# Substitutions in a minibinder against a bacterial aspartic protease

The target is a retroviral-like aspartic protease family protein from Bradyrhizobium.

Target sequence: MAKKVVPRGAIRFRISASRPLLMVDAEVNGLGPFNFTLDTGASACVITPDTARTVGIALEGGQPTAIGAGGQIEAGFARLASFRLGSHTVRNLGAAVMPLDAVEQQLGVSIAGLIGYNFLKRFVVTLDYPGGFLRLKPHSVRKRAPAKR

Starting binder sequence: SFMEEIFNKYLEEFQKGKSDEEKLEIVKKIAKKYGANESQIKFILRGYKFLDEPEDFFRFVAQMISLINA

Backbone model:
Amino acid sequence: MAKKVVPRGAIRFRISASRPLLMVDAEVNGLGPFNFTLDTGASACVITPDTARTVGIALEGGQPTAIGAGGQIEAGFARLASFRLGSHTVRNLGAAVMPLDAVEQQLGVSIAGLIGYNFLKRFVVTLDYPGGFLRLKPHSVRKRAPAKR
Amino acid sequence: SFMEEIFNKYLEEFQKGKSDEEKLEIVKKIAKKYGANESQIKFILRGYKFLDEPEDFFRFVAQMISLINA
Repeated sequence: MAKKVVPRGAIRFRISASRPLLMVDAEVNGLGPFNFTLDTGASACVITPDTARTVGIALEGGQPTAIGAGGQIEAGFARLASFRLGSHTVRNLGAAVMPLDAVEQQLGVSIAGLIGYNFLKRFVVTLDYPGGFLRLKPHSVRKRAPAKR
Repeated sequence: SFMEEIFNKYLEEFQKGKSDEEKLEIVKKIAKKYGANESQIKFILRGYKFLDEPEDFFRFVAQMISLINA
């Protein structure tokens, strides 16, 4: 099998067999690679409880919570010390911690989490579907709030 | 989308909350209005300290409300 060349600064993505959802490799707290889905519709990043345990994250507020069709799931929140996608690392990233069984069924594969808005808002994201690559360009650093009078 | 409608409709009210506690009470009222139970509300409110900006948190709130009403 010939290896495809990854362009400098690009991140290879994979598309799921059952739906055209993007999957990428990422590191959490310096561990990985983990399979993540890029989800521009998710307001926050998500990791599964299994992933949180694997990377040694203490779960805050792991209580049963019913979301959606009225079923109960155990959900909580955590801070990721680091989250790396390609050459880009975001530190102290907030994430919801919850099972993703329904998403995994849609994808036909296991995933460690979702990459959501609180990560993606930091970048201009470019998708090259024919090439199977994406690029992240840091959005210009916002100036601090205007000085007080 | 329904998420965007909720976000846009209530963002200003949320931003008028003068303290973290007041903002969270506003979120609780909105979530209850749209059918969230106590367990769902507890989960939603926990997100406040894990998202960097109050507006980002409120976007998450709108998404949770949208999911509850899906």

All structures and changes in binding described here are computed predictions, not measurements.

## 1. Position 37

The first variant changes N to M at position 37, a binder loop residue with no steady target contact. Predicted binding is essentially unchanged, and the starting design is kept. Methionine finds no lasting partner either, which probably explains the indifference.

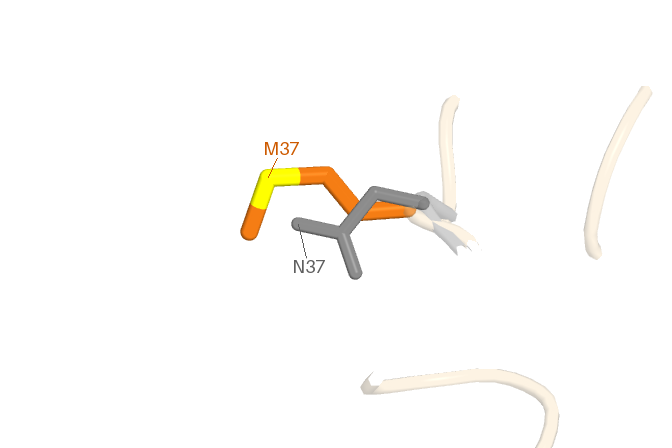
N to M at position 37, with the old binder overlaid on the new pose (old side chain gray, new orange; target residues, blue elsewhere, are too distant to appear). Dashes in these pictures mark polar contacts in a single prediction; a bond that most other predictions lack is treated as absent in the text.

## 2. Position 50

In the binder's third helix, F50 rests against target F77, A78 and R79. Changing F to Y at position 50 gives a predicted gain, making this the best design so far. Tyrosine keeps that packing and also touches and hydrogen-bonds to target E60. Its hydroxyl, a good partner for a carboxylate, likely supplies the benefit.

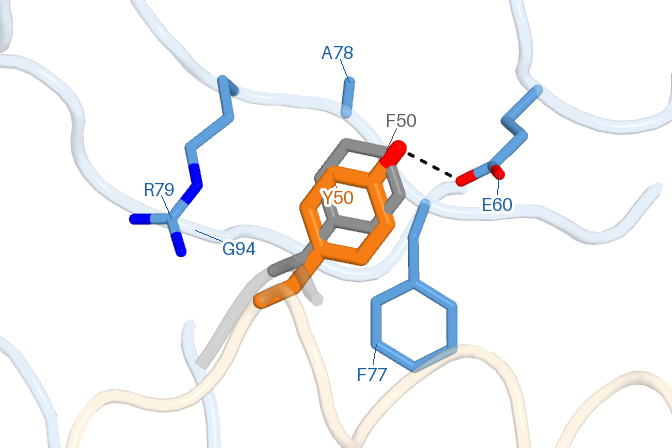
F to Y at position 50, beside target E60, F77, A78 and R79.

## 3. Positions 46, 52 and 63

This variant combines R to T at position 46, D to Y at position 52 and Q to T at position 63. Binder R46 lies against target F77, the binder's loop residue D52 forms salt bridges with target R79 and R122, and binder Q63 hydrogen-bonds to target G41 and S43.

The predicted loss is large, and the variant is dropped. It cannot be placed reliably on the target. Removing the negative charge may contribute, but no substitution is isolated.

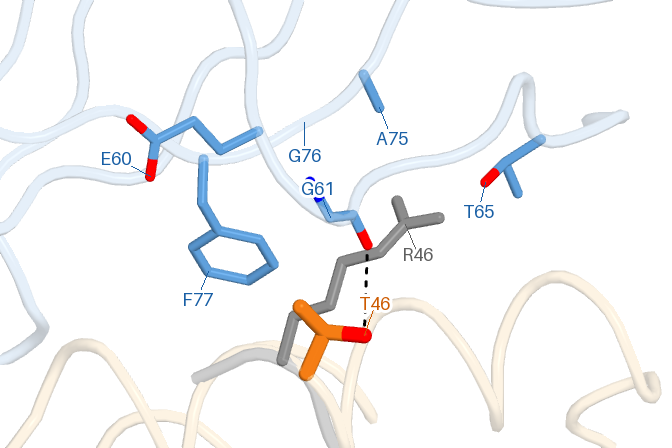
R to T at position 46, near target E60, T65 and F77.

## 4. Positions 46, 50 and 57

Next come R to F at position 46, Y to F at position 50 and F to H at position 57. Binder R46 touches target F77, binder Y50 hydrogen-bonds to target E60, and binder F57 has no steady contact.

The variant is predicted to bind more weakly and is set aside. The new F46 reaches target E60, G61 and F77, while binder H57 remains unengaged. Losing the tyrosine's hydrogen bond plausibly explains part of the loss, given variant 2.

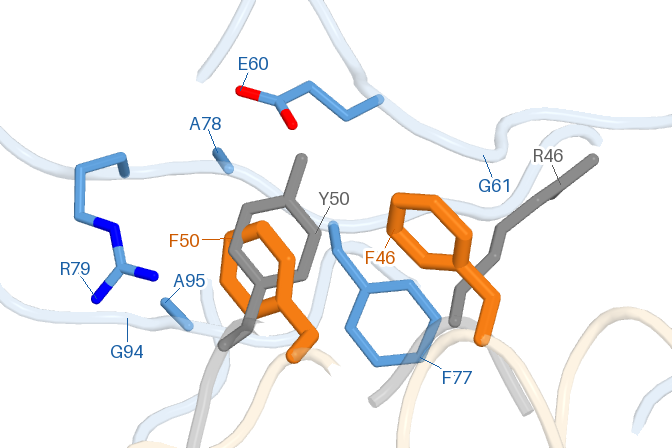
Y to F at position 50 and R to F at position 46, with target E60, G61, F77 and R79.

## 5. Position 46

A single substitution, R to I at position 46, replaces the third-helix arginine lying against target F77. It is predicted to improve binding and joins Y50 in the best design so far.

Isoleucine packs against target E60 and F77. Nearby, binder S39 gains hydrogen bonds to target T65 and the P64 backbone, and binder Q40 meets T65. A compact hydrophobic side chain may let the helix settle closer than a long, charged one does.

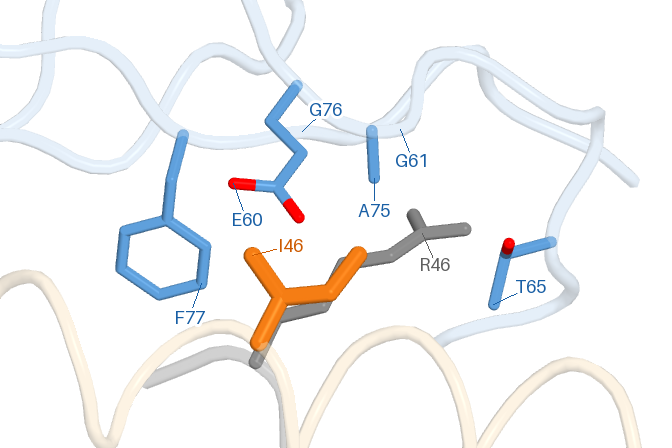
R to I at position 46, with target E60, T65 and F77.

## 6. Position 31

Binder A31, in the second helix, makes no lasting contact with the target. With A to L at position 31, predicted binding stays about level, so alanine remains. Leucine also stays clear of the target. Binder S39 loses its hydrogen bond to target P64, suggesting that this bond matters little.

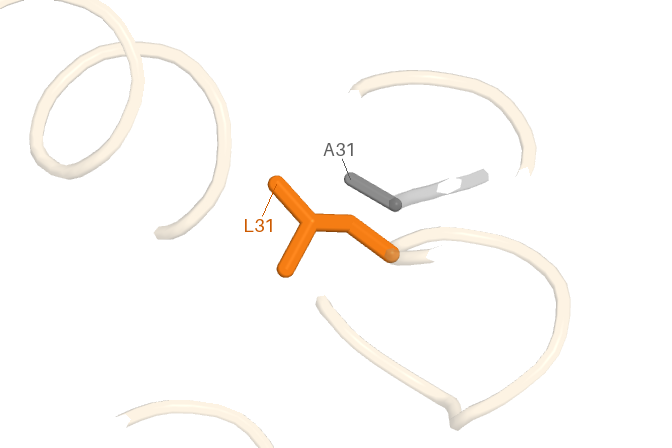
A to L at position 31, with no target residue close enough to draw.

## 7. Position 60

Changing F to G at position 60 alters a fourth-helix residue that leans on target F77. A large predicted loss follows, and phenylalanine stays. No dependable bound arrangement emerges, probably because glycine both removes the aromatic packing and loosens the helix.

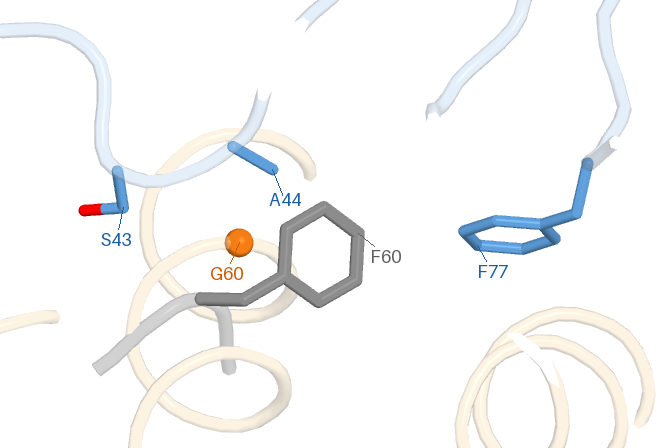
F to G at position 60, near target S43, A44 and F77.

## 8. Position 48

This variant changes Y to V at position 48, a third-helix site without steady target contact. It is predicted to bind far more weakly and is discarded.

Valine makes no steady contact either. Binder I46 and Y50 gain contacts with target G61 and G94, respectively, while binder S39 and Q40 lose their hold on target T65 and A66. The tyrosine may support the binder's own fold and thereby position the helix.

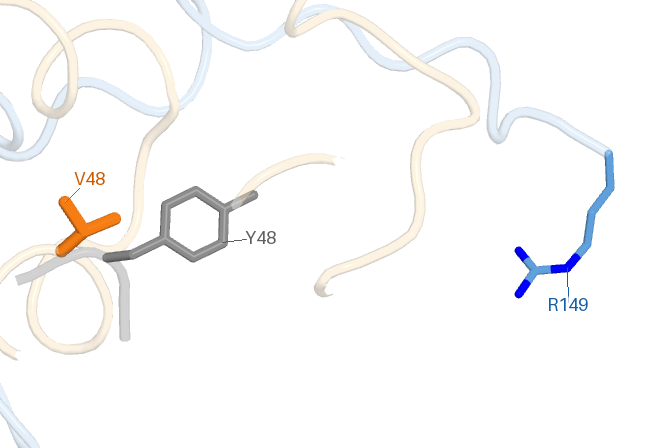
Y to V at position 48, with target R149.

## 9. Position 43

Binder F43, in the third helix, nestles among target I67, A75, G76, F77 and M98. Substituting F to D at position 43 is predicted to impair binding severely, so F43 is retained. The variant has no reliable placement, consistent with the cost of burying a carboxylate in a hydrophobic patch.

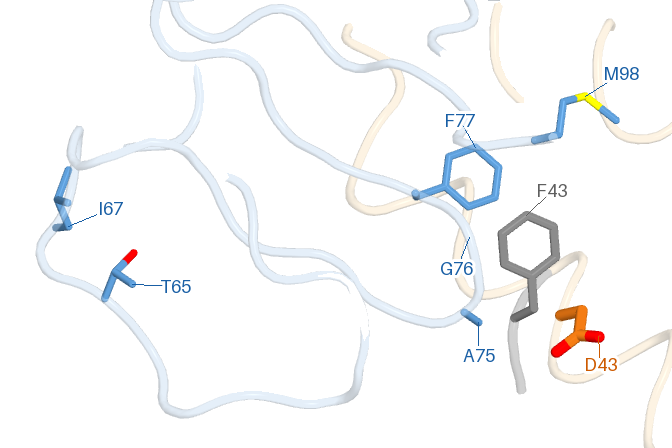
F to D at position 43, among target I67, A75, F77 and M98.

## 10. Position 50

Here the substitution is Y to V at position 50, where tyrosine hydrogen-bonds to target E60 and covers target F77, A78 and R79. The result is a large predicted loss, and tyrosine stays. The modelled complex is uncertain, but valine lacks the hydroxyl and is probably too short to span this surface.

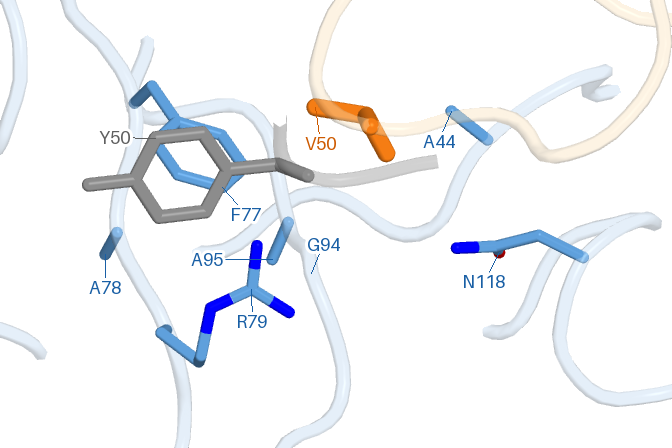
Y to V at position 50, beside target F77, A78 and R79.

## 11. Position 48

Binder Y48, which has no steady target partner, now undergoes the change Y to I at position 48. Predicted binding falls sharply, and the variant is rejected with no trustworthy pose. Interface contacts do not explain this. Both valine and isoleucine are beta-branched and lack a ring, so they may pack poorly within the binder.

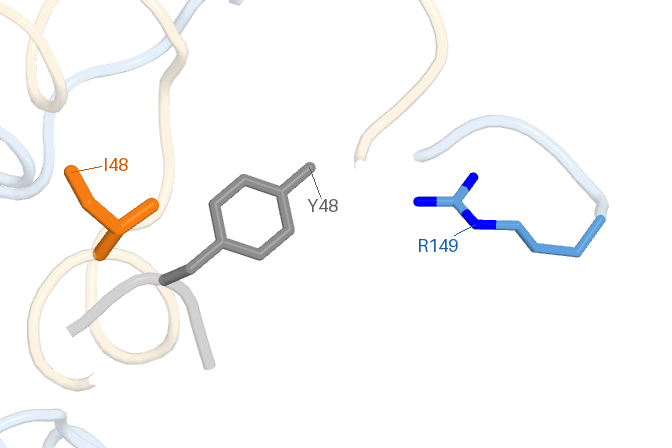
Y to I at position 48, with target R149.

## 12. Positions 42, 43 and 56

This variant joins K to S at position 42, F to V at position 43 and D to I at position 56. Binder K42 grazes target Q63, binder F43 fills the hydrophobic patch, and binder D56 forms a salt bridge with target K121.

Together they are predicted to impair binding, and none is kept. Binder S42 has no steady contact, and V43 retains only target A75. Binder I56 trades the salt bridge for packing against target Y117, N118 and K121, while binder E53 pairs with K121. Reduced coverage of the hydrophobic patch may outweigh the new contacts, though the effects cannot be separated.

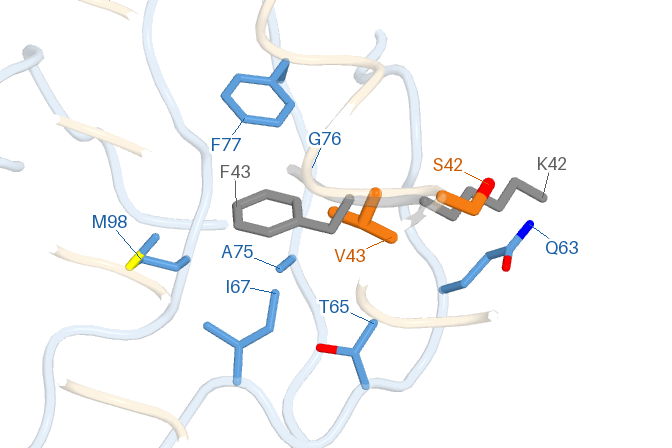
F to V at position 43 and K to S at position 42, with target Q63, A75, F77 and M98.

## 13. Positions 43, 47 and 59

The substitutions are F to I at position 43, G to V at position 47 and R to Y at position 59. Binder F43 occupies the hydrophobic patch, binder G47 just brushes target F77, and binder R59 lightly touches target S43 and Y117.

Binding is predicted to be much weaker, and the variant is dropped. No convincing complex forms in the model. Losing the ring at 43 or crowding at 47 could each contribute.

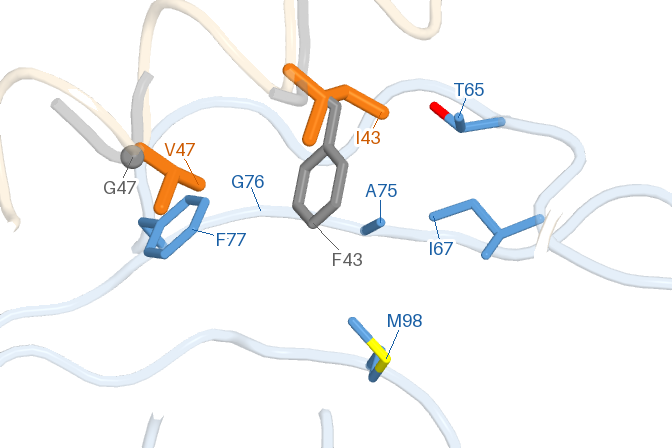
F to I at position 43 and G to V at position 47, overlaid on the earlier pose with target I67, F77 and M98.

## 14. Positions 3, 31 and 63

This variant carries M to Q at position 3, A to L at position 31 and Q to E at position 63. Binder M3, in the first helix, skims target S43, and binder A31 has no steady contact. Binder Q63, in the fourth helix, hydrogen-bonds to the target loop at G41 and S43.

The combination is predicted to bind more tightly and becomes the best design so far. Binder Q3 and L31 add no contacts. Binder E63 keeps the bonds to target S43 but not G41, binder R59 gains a backbone hydrogen bond to S43, and binder S39 loses its bonds to target P64 and T65. A carboxylate may accept the loop's hydrogen bonds more strongly, but only L31, neutral in variant 6, has been tested alone.

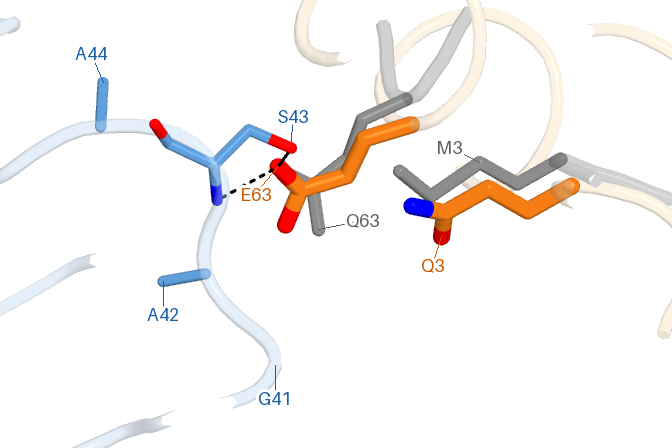
Q to E at position 63 and M to Q at position 3, with target G41, A42, S43 and A44.

## 15. Position 47

Changing G to D at position 47 adds a side chain where the third helix only grazes target F77. The predicted loss is large, so glycine remains. With no reliable pose available, a reasonable inference is that this spot cannot accommodate the added bulk or charge.

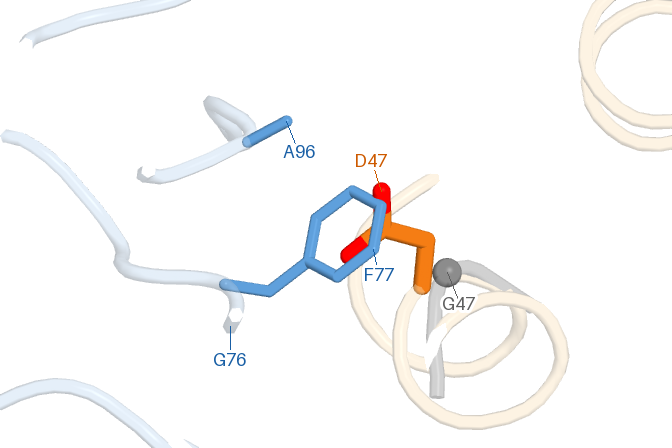
G to D at position 47, overlaid on the earlier pose with target G76, F77 and A96.

## 16. Positions 40, 49 and 50

Here Q to M at position 40 accompanies K to L at position 49 and Y to M at position 50. Binder Q40 hydrogen-bonds to the backbone of target A66, while binder K49 and Y50 engage target E60 through a salt bridge and a hydrogen bond, respectively.

The variant is predicted to bind far more weakly and is not kept. Binder M40 touches target I67, L49 keeps a backbone bond to target R79, and M50 preserves the tyrosine's packing partners, but binder F43 loses target M98. The missing polar side-chain interactions probably contribute, in unknown shares.

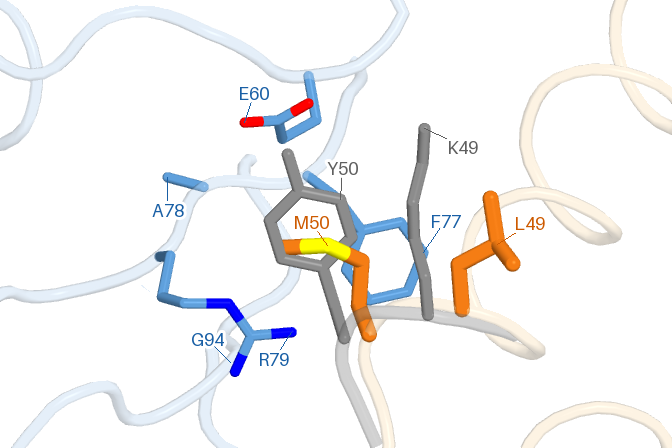
Y to M at position 50 and K to L at position 49, with target E60, F77 and R79.

## What the predictions favor

The overall best is variant 14, predicted to bind far more tightly than the start, with a confidently modelled interface. It carries Q3, L31, I46, Y50 and E63.

Final binder sequence: SFQEEIFNKYLEEFQKGKSDEEKLEIVKKILKKYGANESQIKFILIGYKYLDEPEDFFRFVAEMISLINA

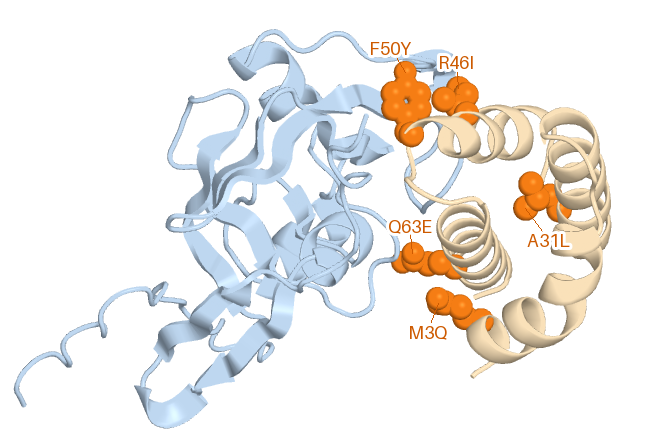
The final complex, with the target pale blue, the binder pale orange and side chains that differ from the start as orange spheres.

The predictions favor a hydrophobic cluster around target F77, with binder phenylalanines at 43 and 60, a compact isoleucine at 46, and a tyrosine at 50 that also hydrogen-bonds to target E60. Polar residues surround it: binder K49 pairs with target E60, binder D52 and D56 face the positive patch of target K121 and R122, and binder E63 accepts hydrogen bonds from target S43.

They also favor keeping binder G47 and Y48, although neither makes much contact. The changes to avoid are aspartate at 43 or 47, small side chains at 43, 50 or 60, and beta-branched replacements for the ring at 48.